# Nanobody variants against an ATP synthase epsilon chain

A lone phenylalanine stands out among the aliphatic and polar side chains of this binding site, which is built mostly from beta strands. The target is the ATP synthase epsilon chain from candidate phyla bacteria, and the binder is a nanobody (VHH). All structures and outcomes here are computed, and none is measured at the bench.

Target sequence: MSHAKGQRFRFMGKLHFQLVTPEKMVLDEDLDSLSCPTSLGQITILPGHVPLVANLVPGELIARSGKDERNLSVSGGFVEIRPNDQIVVLADEAEHYYEIDIQKAEEAKKRAQKAMDEAKMYSEEYAAAAAALEKSLIRLNIARKHAHRKSPITGEGVLSE

Starting nanobody: EVQLVESGGGLVQPGGSLTLSCAASGFTVGDYAMAWYRQAPGKKRELVAGIAYTGTPFYMDSVKGRFTISRDNAKNSVYLQMNSLRAEDTAVYYCARIDFGPVSGPGAQISWGQGTLVTVSS

Co-folded model of the target and the binder:
Amino acid sequence: MSHAKGQRFRFMGKLHFQLVTPEKMVLDEDLDSLSCPTSLGQITILPGHVPLVANLVPGELIARSGKDERNLSVSGGFVEIRPNDQIVVLADEAEHYYEIDIQKAEEAKKRAQKAMDEAKMYSEEYAAAAAALEKSLIRLNIARKHAHRKSPITGEGVLSE
Amino acid sequence: EVQLVESGGGLVQPGGSLTLSCAASGFTVGDYAMAWYRQAPGKKRELVAGIAYTGTPFYMDSVKGRFTISRDNAKNSVYLQMNSLRAEDTAVYYCARIDFGPVSGPGAQISWGQGTLVTVSS
Repeated sequence: MSHAKGQRFRFMGKLHFQLVTPEKMVLDEDLDSLSCPTSLGQITILPGHVPLVANLVPGELIARSGKDERNLSVSGGFVEIRPNDQIVVLADEAEHYYEIDIQKAEEAKKRAQKAMDEAKMYSEEYAAAAAALEKSLIRLNIARKHAHRKSPITGEGVLSE
Repeated sequence: EVQLVESGGGLVQPGGSLTLSCAASGFTVGDYAMAWYRQAPGKKRELVAGIAYTGTPFYMDSVKGRFTISRDNAKNSVYLQMNSLRAEDTAVYYCARIDFGPVSGPGAQISWGQGTLVTVSS
């Protein structure tokens, strides 16, 4: 077998990525890289990564392919890196940054803060309210961080109130 | 065809325990990621626990320490042991098979069972 000319030789393939929620498959794309919020920290996955299973923690998932970058808020779930560069994320909730309804997220934050303030410290109600508050803050942070970008759906910035 | 049949749901008092079972047919449970989801009235279906095809279990924070998922390949079944049950655990529980399709195929598909009702009440 011979190569006569300046063919580009690719040492890294693509990640075969699927992001799934109970309602739908949110993404099904080939990626150059995936950055996931996991219990092991925020990890960046490239082709050739060893198999791994880790819990998904609330945070930002970043999927990159060429010039494209997808930024999503995710919560609840796990990431599995399988042989042959297959990656699956199961998440309870996954929202593109432009899908986050800032008003609803602010209302959820206020409800969680109120519930936390009213709950007995160290109670189960306190822990649940604290988790809900954290989730709301993460969603708001992601939406606001990317507010300058236009929504692919509406063409408007995310902080349109 | 692919079938998932849940059982073991029922009425239980707070602090009680139940074991849910998912009998699978039409496929081998060890070849897939398997999961338990739940759906409370007026809420979205949410992941509770899962087991990767490697056998590695994972749990959502709301149930960690209280629930245990397991798999019995000989019986082609998946189980959810639920301890220290709370009113907030009241829901219909669904067994799910996560099928990650081939590259360039139709993509991931989730197969659902019919569900089994768990009610935690005094």

Numbering runs sequentially along each chain, without an antibody scheme. At the start, the binder's CDR2 lies against target F78, E80 and R82, its CDR3 covers target Q18, V20, V88 and L90, and its framework meets target P22 and G77. Each design carries one mutation in the parent sequence, meaning the best design so far, and is compared with that parent.

## 1. F to W at position 58

With F to W at position 58, in CDR2, the nanobody is predicted to bind more weakly. Binder F58 rests against target F78, and tryptophan keeps that contact while also reaching target L90. The contacts alone do not explain the loss, though the larger ring may fit less comfortably. The parent sequence keeps F58.

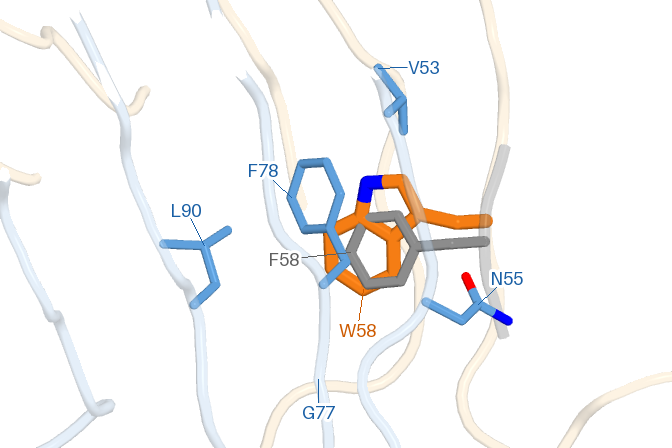
F to W at binder position 58, with the old side chain in gray, the new one in orange, and target residues including F78 and L90 in blue. In every panel, a dashed line is a polar contact in that particular model; the text counts only contacts that most of the models share.

## 2. Y to I at position 53

Changing Y to I at position 53, also in CDR2, weakens predicted binding. The tyrosine lies across target E80, R82 and P83, whereas isoleucine only grazes the first two. A short, branched side chain probably cannot cover this patch as a flat ring does. Binder F100 gains a backbone hydrogen bond to target Q18, but the mutation is dropped.

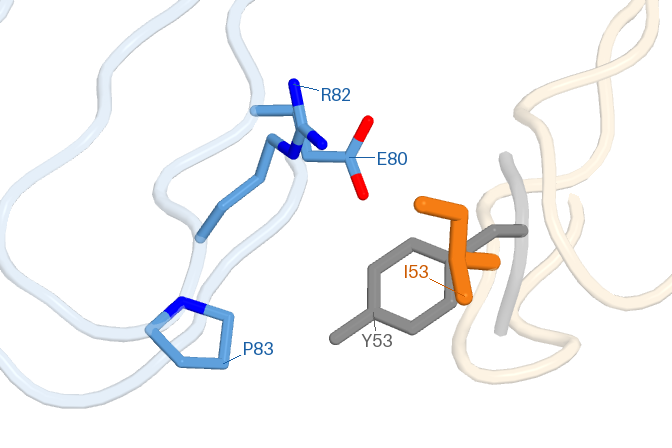
Y to I at binder position 53, beside target E80, R82 and P83.

## 3. A to I at position 108

The design with A to I at position 108, in CDR3, is predicted to bind far more weakly. Alanine sits against target Q18, and with isoleucine the complex can no longer be modelled with confidence. A space that suits a methyl group may be too tight for a branched side chain. A108 stays.

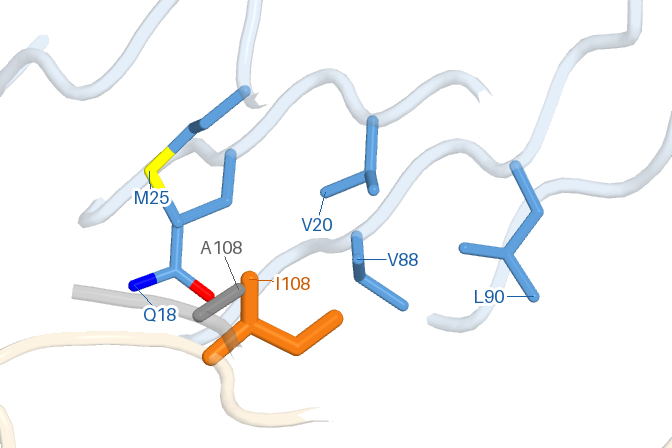
A to I at binder position 108, near target Q18, V20 and M25.

## 4. G to I at position 107

Predicted binding is weaker after G to I at position 107. This CDR3 glycine brushes target Q18, M25 and D28, while the mutant has no reliable placement from which to read contacts. The loop may need glycine's small size or its freedom to adopt unusual backbone angles. The parent sequence is unchanged.

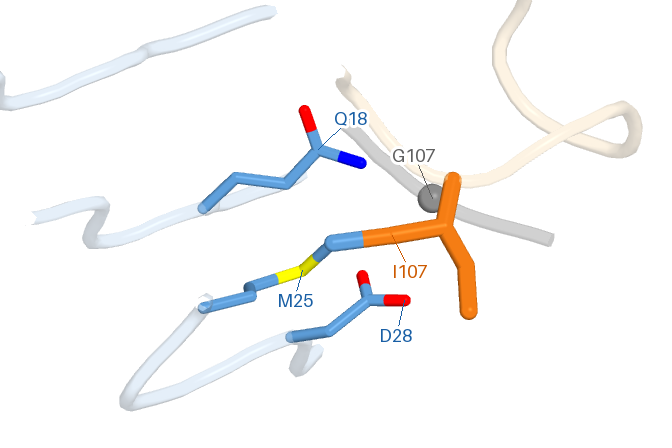
G to I at binder position 107, with target Q18, M25 and D28.

## 5. F to Y at position 58

F to Y at position 58 leaves predicted binding about the same. Tyrosine preserves the contact with target F78 and adds one with target V53. Elsewhere, binder L47 reaches target F78 and binder F100 gains a backbone hydrogen bond to target Q18, but binder Y53 loses its packing against target E80. The added hydroxyl appears tolerated without net benefit, and F58 is retained.

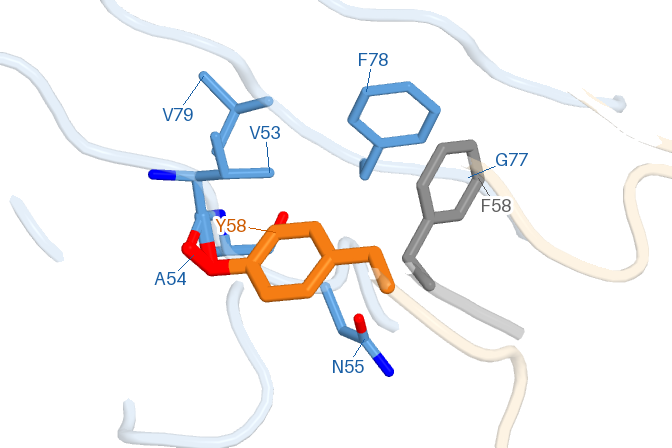
F to Y at binder position 58, among target V53, N55, G77 and F78.

## 6. F to Q at position 58

After F to Q at position 58, the nanobody is predicted to bind much more weakly. The ring that met target F78 is gone, and the binding geometry becomes uncertain. Taken with the tryptophan and tyrosine designs, this suggests a preference for a single aromatic ring, whose broad nonpolar face a flexible amide cannot supply. The mutation is discarded.

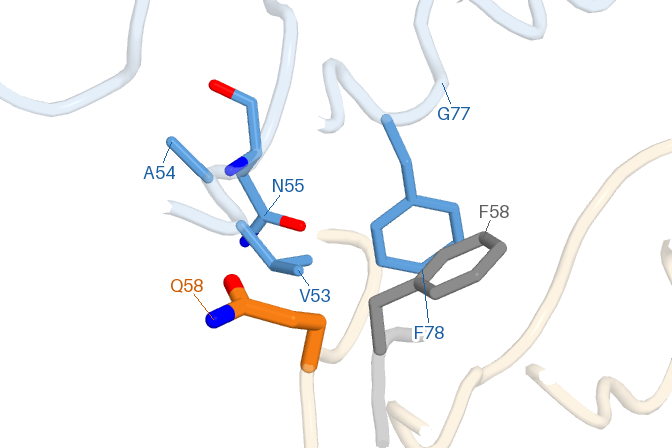
F to Q at binder position 58, facing target V53, N55 and F78.

## 7. Y to K at position 53

A large drop in predicted binding follows Y to K at position 53. Tyrosine covers target E80, R82 and P83, but the lysine design yields no trustworthy arrangement. Although lysine could in principle pair with E80, it also brings a positive charge near R82 and removes the ring, either of which might be costly. Y53 remains.

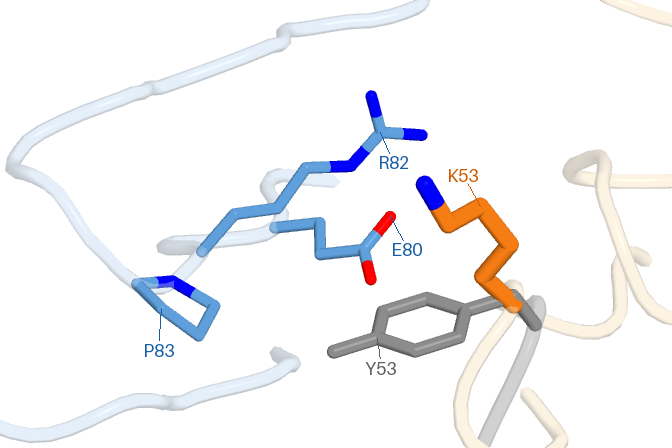
Y to K at binder position 53, alongside target E80, R82 and P83.

## 8. F to L at position 100

With F to L at position 100, in CDR3, the design is predicted to bind about as tightly as the parent sequence. Leucine touches target R82 and V88, just as phenylalanine does. Hydrophobic bulk seems sufficient here, with or without a ring. The parent keeps F100.

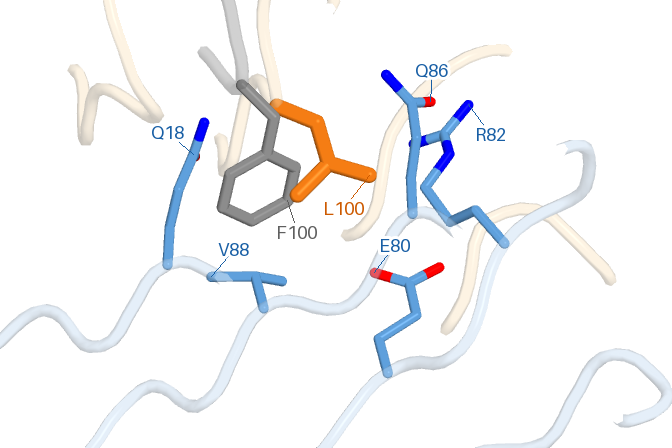
F to L at binder position 100, near target R82, Q86 and V88.

## 9. A to N at position 52

Mutating A to N at position 52, in CDR2, makes little difference to predicted binding. Both residues only skim target V53 and E80, which may be why the added amide matters so little. A backbone hydrogen bond appears between binder G101 and target Q86 without evident gain. The mutation is not carried forward.

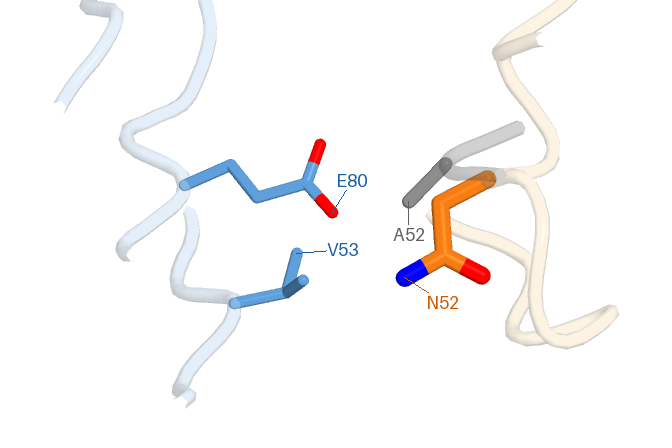
A to N at binder position 52, next to target V53 and E80.

## 10. G to Y at position 101

The design with G to Y at position 101, in CDR3, is predicted to bind more tightly. Glycine hardly reaches target Q18 and Q86, while tyrosine lies against both and hydrogen bonds to the backbone of target H16. A ring with a polar tip plausibly suits this surface, offering packing and hydrogen bonding together.

The gain comes despite the loss of a salt bridge between binder R86 and target E124, and of binder V103's contact with target H16. This design becomes the parent sequence.

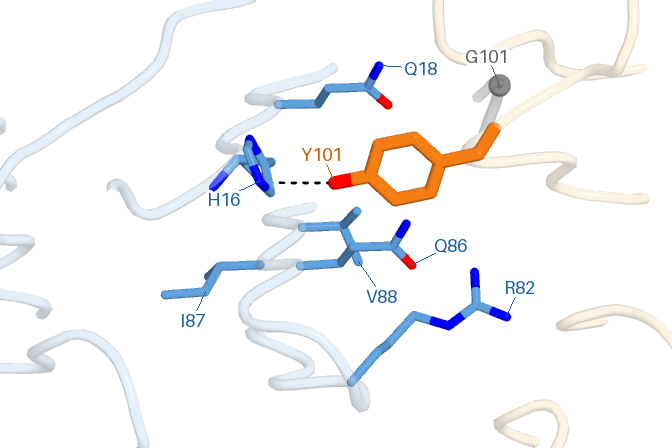
G to Y at binder position 101, with target H16, Q18 and Q86.

## 11. D to P at position 99

D to P at position 99, in CDR3, tightens predicted binding. Aspartate has no lasting contact with the target, whereas proline settles against target V20 and M25. Its compact nonpolar ring suits these hydrophobic neighbours, and its restricted backbone may help shape the loop.

Nearby, binder Y101 now rests on target H16, and both Y101 and V103 of the binder form backbone hydrogen bonds to target Q18. Binder F100 loses touch with target V88. P99 joins Y101 in the parent sequence.

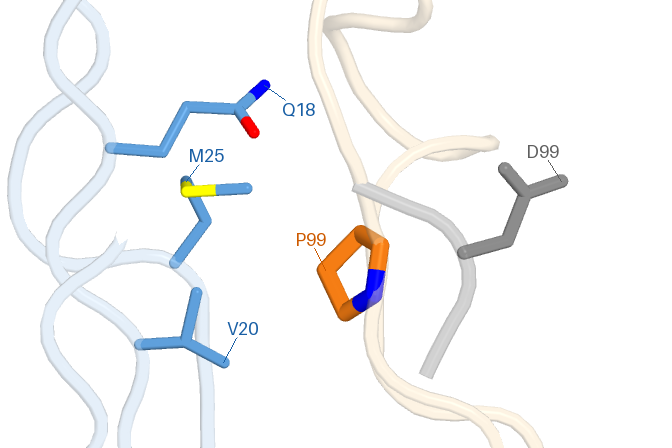
D to P at binder position 99, beside target Q18, V20 and M25.

## 12. P to Y at position 99

With P to Y at position 99, the nanobody is predicted to bind far more weakly. Tyrosine gives up proline's contacts with target V20 and M25 and finds no stable replacement. Binder Y101 comes off target Q86, and binder V103 loses its backbone hydrogen bond to target Q18. Renewed packing of binder F100 on target V88, and of binder A108 on target Q18, does not compensate. P99 is kept.

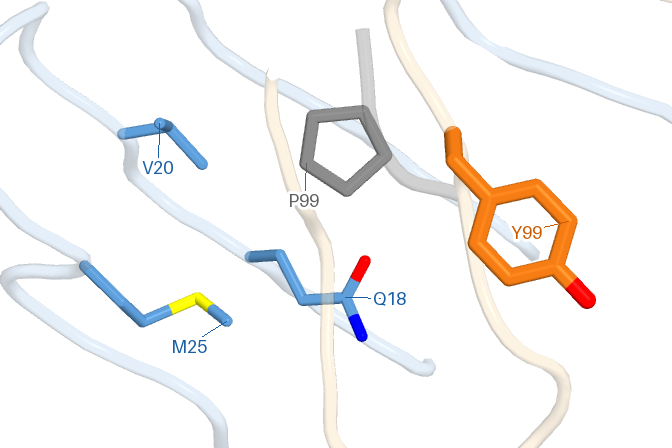
P to Y at binder position 99, near target Q18, V20 and M25.

## 13. P to F at position 99

Much weaker binding is predicted for P to F at position 99. Phenylalanine leaves target V20 and M25 and merely brushes target Q18, and the nanobody shifts on the target. The surrounding contacts change as they do with tyrosine. Since phenylalanine is also nonpolar, proline's advantage probably lies in its size or backbone shape more than in hydrophobicity alone. The parent sequence stands.

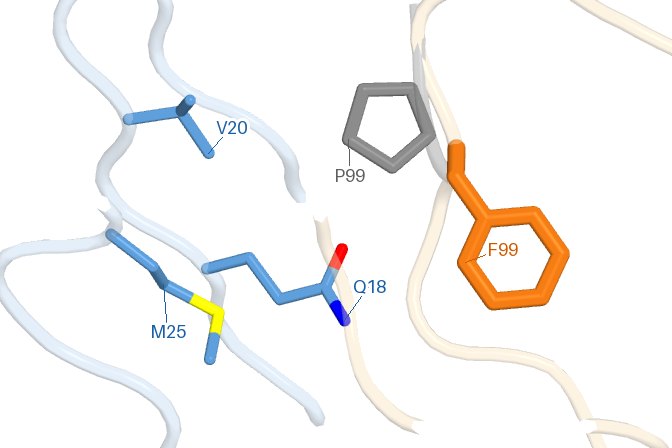
P to F at binder position 99, shown with target Q18, V20 and M25.

## 14. T to S at position 54

Changing T to S at position 54, in CDR2, gives a design predicted to bind more tightly. Threonine makes no consistent target contact, but the serine residue forms a backbone hydrogen bond to target E80. Binder Y53 gains one to E80 as well, and binder T56 settles against target V53. Removing the methyl branch may let the loop approach the target strand more closely. S54 enters the parent sequence.

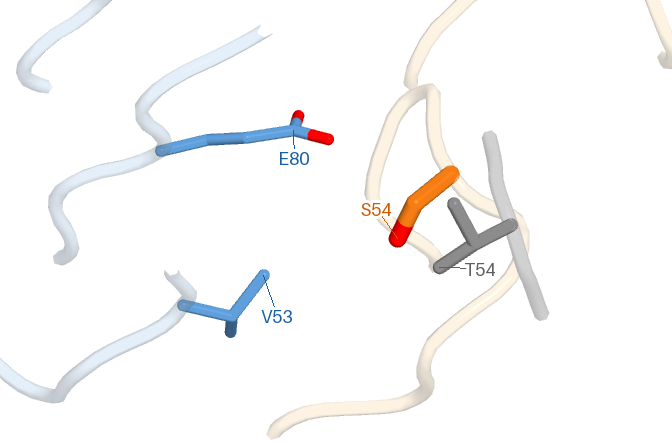
T to S at binder position 54, beside target V53 and E80.

## 15. A to P at position 108

A to P at position 108 lowers predicted affinity. In this parent, alanine only grazes target M25. Proline makes fuller contact with it, and binder R45 gains a contact with target P22, so the contacts do not account for the result. Proline may constrain this part of CDR3 unfavorably, or its extra bulk may be unwelcome, as isoleucine's seems to be. A108 is retained.

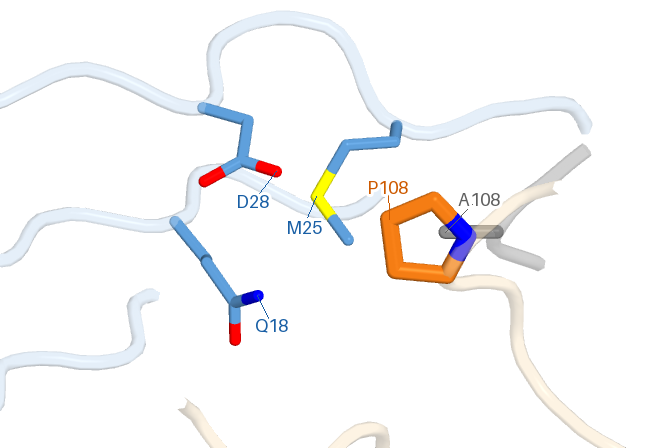
A to P at binder position 108, with target Q18, M25 and D28.

## 16. Y to F at position 53

Predicted binding is essentially unchanged by Y to F at position 53. Both residues lie against target R82 and make a backbone hydrogen bond to target E80. The hydroxyl thus looks dispensable, while the isoleucine and lysine designs suggest that the ring matters. The parent sequence keeps Y53.

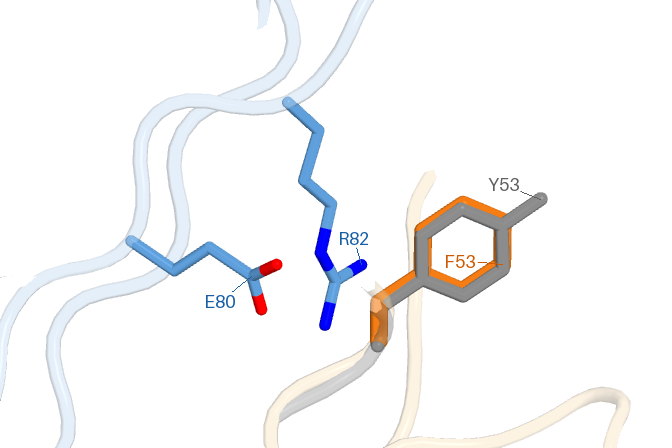
Y to F at binder position 53, against target E80 and R82.

## The best design

Design 14 is the best overall, combining G to Y at position 101, D to P at position 99 and T to S at position 54. It is predicted to bind far more tightly than the starting nanobody, and its interface is modelled with confidence.

Final sequence: EVQLVESGGGLVQPGGSLTLSCAASGFTVGDYAMAWYRQAPGKKRELVAGIAYSGTPFYMDSVKGRFTISRDNAKNSVYLQMNSLRAEDTAVYYCARIPFYPVSGPGAQISWGQGTLVTVSS

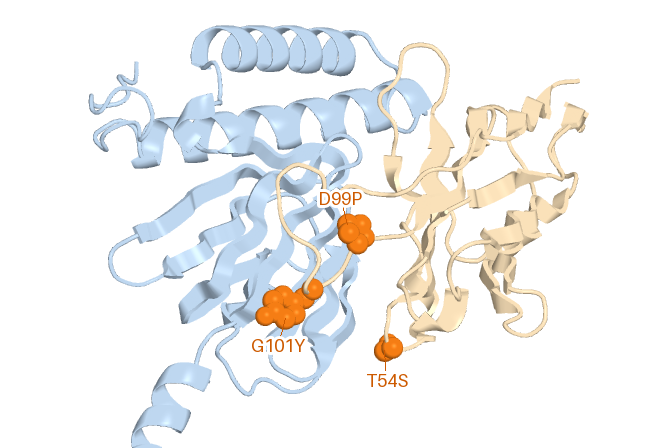
The whole final complex, with the target in pale blue, the binder in pale orange, and the side chains that differ from the start as orange spheres.

## What this target wants from a binder

In CDR2, the predictions favor a single aromatic ring, F or Y, at both position 58 against target F78 and position 53 against target R82. They prefer serine to threonine at position 54, where the loop makes backbone hydrogen bonds to target E80.

In CDR3, they favor proline at position 99 on target V20 and M25, and tyrosine at position 101 across target H16, Q18 and Q86. Position 100 accepts F or L in the starting background, while positions 107 and 108 fare best with their small glycine and alanine.

The modelled interface also rests on residues that are never varied. Binder Y37 and W112 meet target P22, binder L47 and M60 cover target G77, and binder I98 and I110 touch target L90 and V20, respectively.

The predictions argue against W or Q at binder position 58, I or K at 53, Y or F at 99, I at 107, and I or P at 108. Added contacts do not reliably mean tighter predicted binding, so the favored side chains appear to be those that fit both the target surface and the loop that carries them.